# Mutations in a nanobody designed against FlgB

The target is the flagellar basal body rod protein FlgB from Paracoccaceae.

Target sequence: MFQSLDILRMAQAYATHAATRQQAIAQNVANADTPGYRARDAVPFSDYWQAVQRGDPDTQAMIRADATPVTMAPDGNTVSLEFEMMRGVEARQQHETALGIYSMTRDLMRAVIGR

Starting nanobody, numbered sequentially rather than by an antibody scheme: QVQLVESGGGLVQAGGSLRLSCAASGRILRINAMGWYRQAPGKQRELVAAILSDGLAGYGDFVKGRFTISRGNAKNTVYLQMNSLSVEDTAVYYCAAVALVRTGPNPGDTKIGQYWGQGTQVTVSS

Backbone model:
């Protein structure tokens, strides 16, 4: 078992999970005035990462409607644009963190090769 | 301006243990990840362990359960507990962080940056 690959795979999974969150946020925003639409998000990263480690082929299907909606309009829509903005900031920060881990790890290969 | 300061390195006999610590200081708004890398002479620098802000940790394959990364009670501090050390663990150990930092006086003057410590020598004798 190659643990160095697992750490890089963890960083990749963290970035992929952030991208999944960004997709869900875009969907929520596009449906902010759709009657009955329920806002959705990715499952917690720990659950996603466990699925990735098991080799589960359905990791893309790990978007779920919010269990506890922030709000509900009279038409049943649960999208709050303000809340989606907060989710967007969090997802972007998660993605940049994953890229940072990647960059620091990949600097080993560049330093050996280029110097 | 971010500074990472490692401590706890030194000389230890094979089979022994060391605990490395790293404290981050500066204009840090949030530590998103911290970790340890090592580089032995003539070898590539390699990731030893990393811990995310939510506590999820990962390790390099060569660790094989011997090392544990943890967050300290002090803010922006991590530890690397290294047990069952062998000569192959001899290296310079570098602390690293991915952090949201303030870059200026205005509210939007922030960035996510990558930061390195200067390293601490760990030498394992037979």
């Amino acid at each position: 078992m190659f643990q160095s690959l697992d750490i890089l795979r963890m960083a990749q999974a963290y970035a992929t999970h952030a991208a999944t969150r960004q997709q869900a946020i875009a969907q929520n925003v596009a449906n902010a005035d759709t009657p009955g639409y329920r806002a959705r998000d990715a499952v917690p990263f720990s659950d996603y990462w466990q699925a990735v480690q098991r080799g589960d082929p359905d990791t893309q299907a790990m978007i779920r409607a919010d269990a506890t909606p922030v709000t509900m309009a009279p038409d049943g829509n649960t999208v709050s644009l303000e809340f989606e903005m907060m989710r967007g900031v969090e997802a972007r920060q998660q993605h940049e963190t994953a890229l940072g881990i990647y960059s620091m790890t990949r600097d080993l290969m560049r330093a050996v090769i280029g110097r | 301006q971010v500074q990472l300061v490692e401590s706890g390195g030194g000389l230890v006999q094979a089979g022994g243990s060391l605990r490395l610590s790293c404290a981050a200081s500066g204009r840090i708004l949030r530590i998103n990840a911290m970790g340890w890398y090592r580089q032995a002479p003539g070898k590539q620098r390699e990731l030893v362990a990393a811990i995310l802000s939510d506590g999820l940790a990962g390790y390099g394959d060569f660790v094989k359960g011997r090392f544990t990364i943890s967050r300290g009670n002090a803010k922006n501090t991590v530890y690397l507990q290294m047990n069952s050390l062998s000569v192959e663990d001899t290296a310079v150990y570098y602390c690293a962080a991915v952090a949201l930092v303030r870059t200026g006086p205005n509210p939007g003057d922030t960035k996510i940056g990558q930061y390195w410590g200067q390293g601490t020598q760990v030498t394992v004798s037979s």

None of these binders has been made or assayed; their structures and binding effects are all computed predictions.

## 1. Gln114Asn

Put simply, Gln114Asn is predicted to leave the binder holding the target about as tightly as before. In CDR3, Gln114 rests against target Gly100 and Met104, and asparagine keeps both contacts, while binder Leu52 picks up target Phe45. A shorter amide seems tolerated but offers no clear advantage. The starting design remains the reference, the best design so far, on which each step builds.

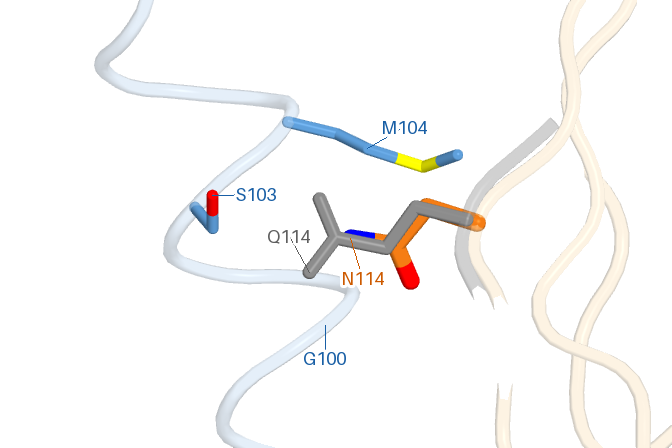
Gln114Asn, with the old side chain in gray, the new one in orange, and target Gly100, Ser103 and Met104 in blue. Dashes in these pictures mark polar contacts in a single prediction; the text goes by what most predictions agree on, which may be fewer bonds.

## 2. Val98Gln

According to the model, binding after Val98Gln moves downward relative to the reference. Val98, in CDR3, lies against Thr97 and Gly100 on a target helix, whereas the variant cannot be placed reliably on the target. Glycine lets a neighbour approach the helix backbone closely, which plausibly suits compact, nonpolar valine better than long, polar glutamine. Valine is retained.

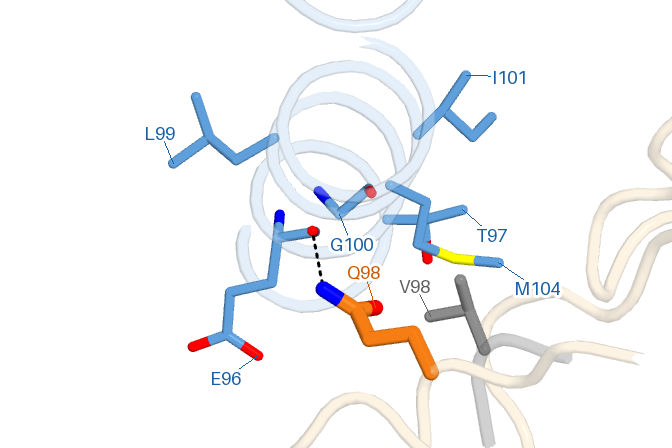
Val98Gln with target Glu96, Thr97, Leu99, Gly100, Ile101 and Met104.

## 3. Asp54Glu

The Asp54Glu variant yields a gain in predicted affinity. Asp54, in CDR2, has no lasting contact with the target, but glutamate both hydrogen-bonds to target Tyr14 and lies against it. Since the charge is unchanged, the likely explanation is reach: one more methylene brings the carboxylate within range of the tyrosine. This variant becomes the reference.

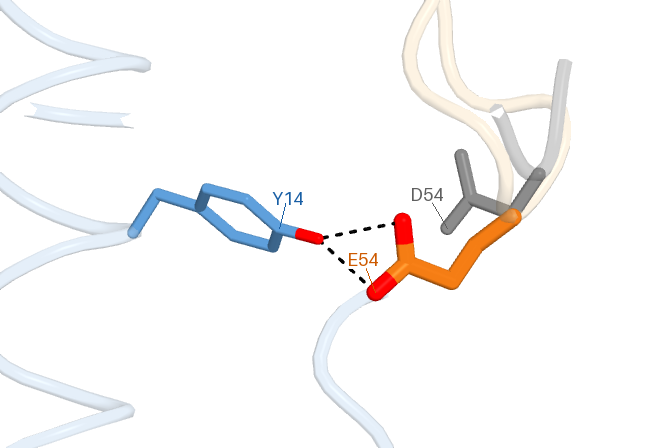
Asp54Glu with target Tyr14.

## 4. Glu54Arg

The Glu54Arg variant's computed affinity probably sinks below that of the reference. The mutation removes the carboxylate that engages target Tyr14, and no dependable bound structure emerges. Arginine is longer, positively charged and a hydrogen-bond donor, so the position appears to need an acceptor at the proper distance as well as sufficient length. Glu54 stays.

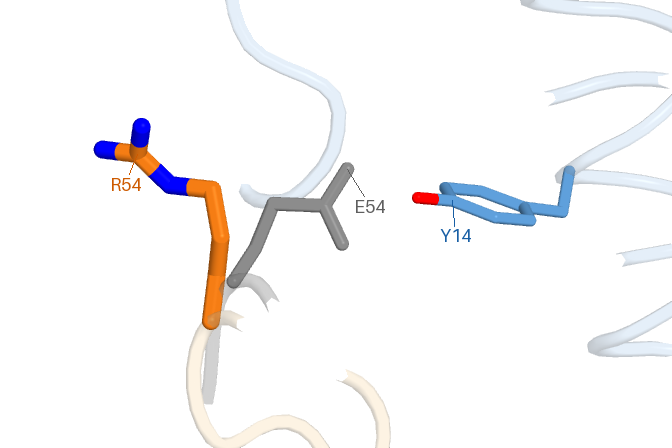
Glu54Arg with target Tyr14.

## 5. Gln114His

In the presence of Gln114His, modelled binding appears diminished. Histidine touches target Gly100 and Met104 just as glutamine does, although binder Ala96 loses its contact with that methionine. A rigid ring may adapt to the helix less readily than an amide, but such similar contacts do not establish the cause. The reference keeps Gln114.

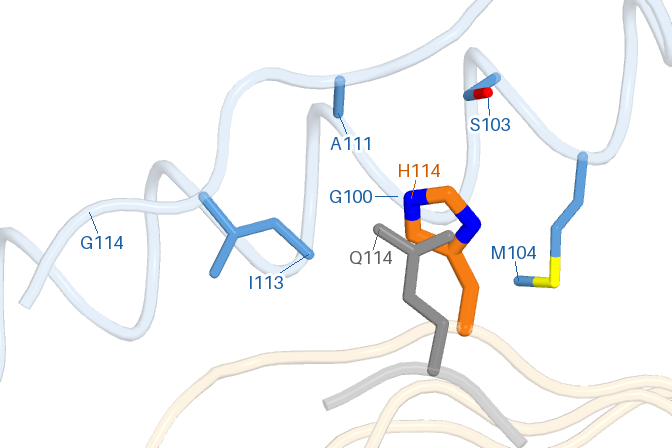
Gln114His with target Gly100, Ser103, Met104, Ala111, Ile113 and Gly114.

## 6. Gln114Leu

In short, Gln114Leu is predicted to make the binder hold the target far less tightly. Glutamine sits on target Gly100 and Met104, while the leucine variant has no trustworthy placement from which to read contacts. Polar Ser103 and Asp107 lie nearby on the target, and a branched hydrocarbon may suit those surroundings poorly. Together with the asparagine and histidine results, this suggests a preference for an amide, and Gln114 is kept.

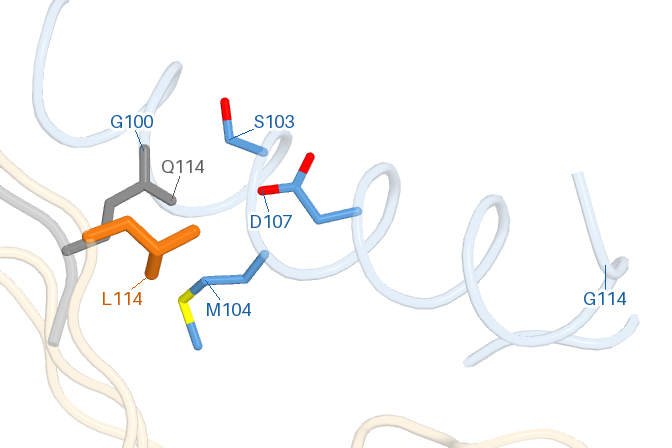
Gln114Leu with target Gly100, Ser103, Met104, Asp107 and Gly114.

## 7. Asn32Phe

In the model, Asn32Phe shifts binding downward from the reference. Asn32, in CDR1, fits against target Thr97 and forms a hydrogen bond with it. Phenylalanine cannot supply that side-chain bond and needs considerably more room. Either difference could account for the loss, though the variant's bound arrangement is too uncertain to separate them. Asparagine is retained.

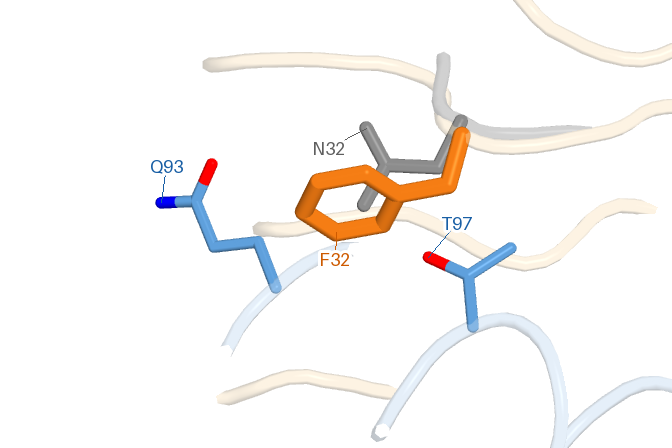
Asn32Phe, with the variant superimposed on the earlier design's pose, alongside target Gln93 and Thr97.

## 8. Leu52Lys

The Leu52Lys variant yields a loss in predicted affinity. Leu52, in CDR2, occupies a largely hydrophobic patch formed by target Met10, Tyr14 and Phe45. With lysine, no convincing complex is obtained, presumably because a charged amine would have to shed water without finding an opposite charge there. The reference is unchanged.

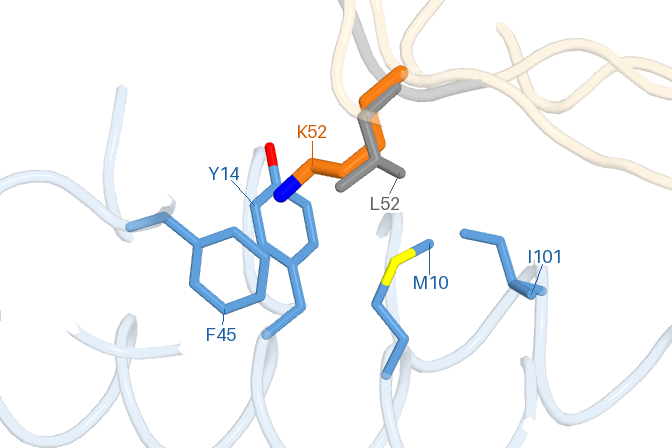
Leu52Lys, with the variant superimposed on the earlier design's pose, alongside target Met10, Tyr14, Phe45 and Ile101.

## 9. Ala96Ile

The modelled affinity of the Ala96Ile variant probably falls below that of the reference. Ala96, at the base of CDR3, touches target Met104, and isoleucine reaches only that same residue. The contacts do not explain the decline, although the added bulk may crowd neighbouring side chains. Alanine stays.

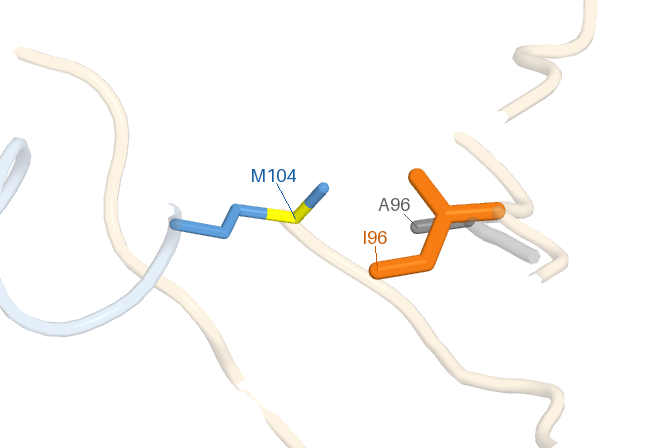
Ala96Ile with target Met104.

## 10. Leu56Val

With Leu56Val present, predicted binding appears enhanced. Leu56, in CDR2, meets target Met10, Phe45 and Trp49, and valine keeps all three while adding target Ser46. The shorter, β-branched side chain plausibly seats more snugly against this aromatic surface. Binder Ala96 again loses target Met104, which suggests that this contact is dispensable. The variant, carrying Asp54Glu/Leu56Val, becomes the reference.

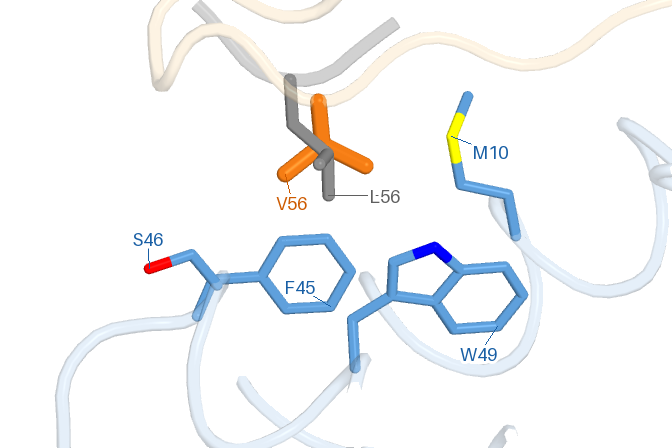
Leu56Val with target Met10, Phe45, Ser46 and Trp49.

## 11. Leu52Phe

Put simply, Leu52Phe is expected to loosen the binder's hold on the target. Phenylalanine preserves leucine's contacts with target Met10, Tyr14 and Phe45 and also reaches target Ile101. The added contact does not amount to a better fit, perhaps because the large, flat ring strains a space that leucine already fills well. Leu52 is retained.

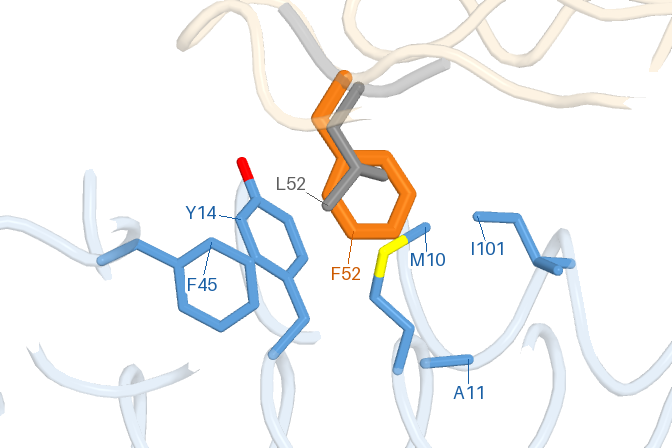
Leu52Phe with target Met10, Ala11, Tyr14, Phe45 and Ile101.

## 12. Val56Ala

Per the model, binding after Val56Ala moves downward relative to the reference. Valine spans target Met10, Phe45, Ser46 and Trp49, of which alanine reaches only Phe45. Read alongside step 10, this points to an optimum in size, with leucine somewhat too long and alanine too short to cover the patch. Val56 stays.

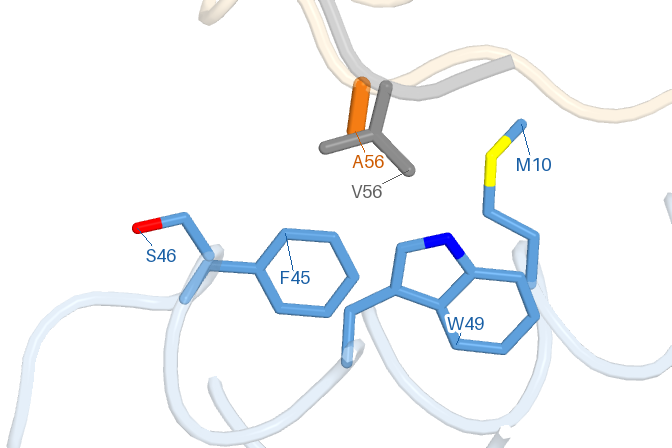
Val56Ala with target Met10, Phe45, Ser46 and Trp49.

## 13. Arg30Ser

The Arg30Ser variant is roughly at parity with the reference in predicted affinity. Arg30, in CDR1, hydrogen-bonds to target Gln93, whereas serine makes no persistent contact. The bond seems to contribute little, as is common for flexible polar side chains that can bond to water instead. The mutation is not carried forward.

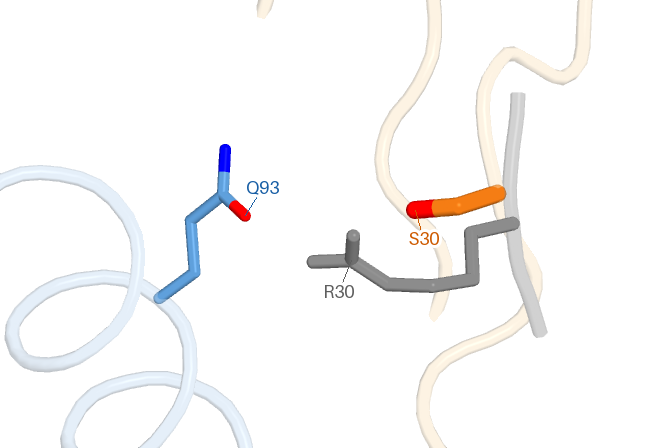
Arg30Ser with target Gln93.

## 14. Leu52Asp

The Leu52Asp variant's computed affinity probably sinks far below that of the reference. Leucine's contacts with target Met10, Tyr14 and Phe45 disappear, aspartate finds no stable partner, and the binder adopts a different pose. Burying a short, charged side chain in this patch is likely to be very costly. With the lysine and phenylalanine results, this implies that both nonpolar character and shape matter, and Leu52 is kept.

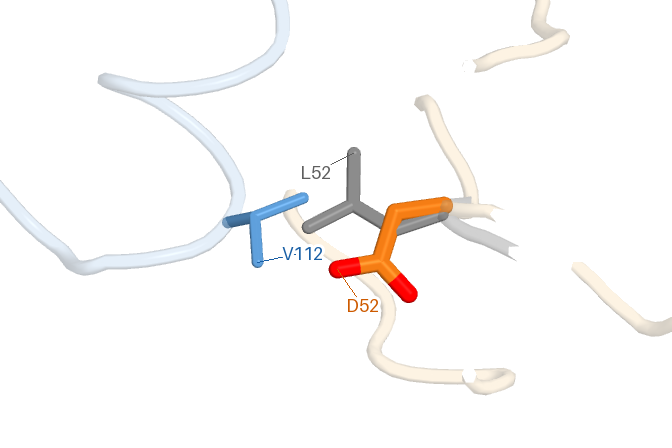
Leu52Asp, with the old binder superimposed on the new pose, alongside target Val112.

## 15. Gly58Ala

In the presence of Gly58Ala, modelled binding appears enhanced. Gly58, in CDR2, only grazes target Ile7 and Met10, while alanine settles against both and against target Asp6. Its methyl group probably fills a small gap and may also steady the backbone.

The framework contacts shift as well. Binder Leu47 gains target Ser4 and Leu108, binder Tyr37 loses its hydrogen bond to target Thr105, and binder Asp61 lies near the similarly charged target Asp6, as it does in the starting design. The added packing apparently outweighs these costs, and the mutation is kept.

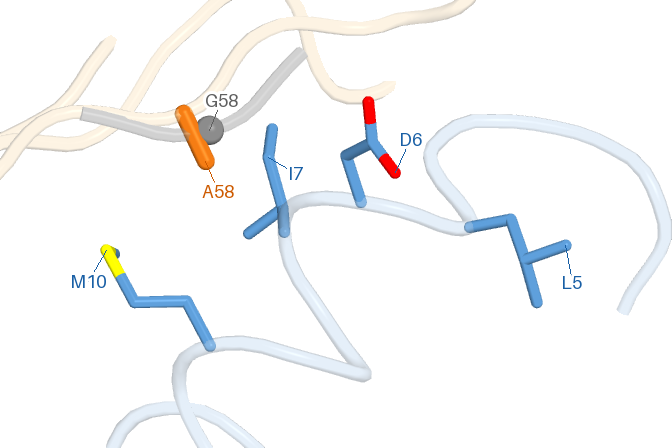
Gly58Ala with target Leu5, Asp6, Ile7 and Met10.

## The resulting design

The best design overall is Asp54Glu/Leu56Val/Gly58Ala, with all three mutations in CDR2. It is predicted to bind far better than the starting nanobody, although confidence in its modelled interface is only moderate.

Final sequence: QVQLVESGGGLVQAGGSLRLSCAASGRILRINAMGWYRQAPGKQRELVAAILSEGVAAYGDFVKGRFTISRGNAKNTVYLQMNSLSVEDTAVYYCAAVALVRTGPNPGDTKIGQYWGQGTQVTVSS

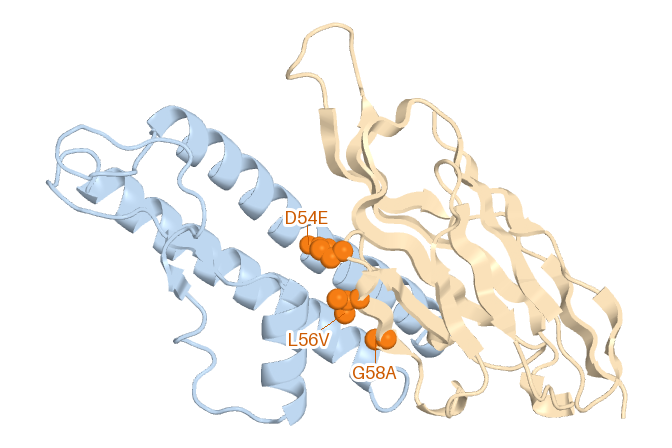
The whole final complex, with the target in pale blue, the binder in pale orange and the side chains that differ from the start as orange spheres.

## What FlgB asks of a binder

The predictions favor a CDR2 closely fitted to the surface formed by target Ile7, Met10, Tyr14, Phe45 and Trp49. Among the residues tried, this means leucine at binder position 52, valine at 56 and alanine at 58, with glutamate at 54 reaching target Tyr14. Each favorable mutation adds or removes just one carbon, so fine adjustment of size appears to matter here.

Along the target helix bearing Thr97, Gly100 and Met104, they favor a hydrogen-bonding asparagine at binder position 32, small nonpolar residues at 96 and 98, and an amide at 114, where glutamine also bonds to target Ser103 in the final model. Binder Arg30 appears replaceable. Framework residues Tyr37, Gln44, Arg45, Leu47 and Trp116 add further packing, but their preferences are untested, as is the effect of relieving the like-charge pairing at binder Asp61.

On the binder, the predictions disfavor charge or an aromatic ring at 52, arginine at 54, truncation to alanine at 56, bulkier replacements at 32, 96 and 98, and histidine or leucine at 114. The largest predicted losses come from placing aspartate at hydrophobic position 52 and leucine at polar position 114.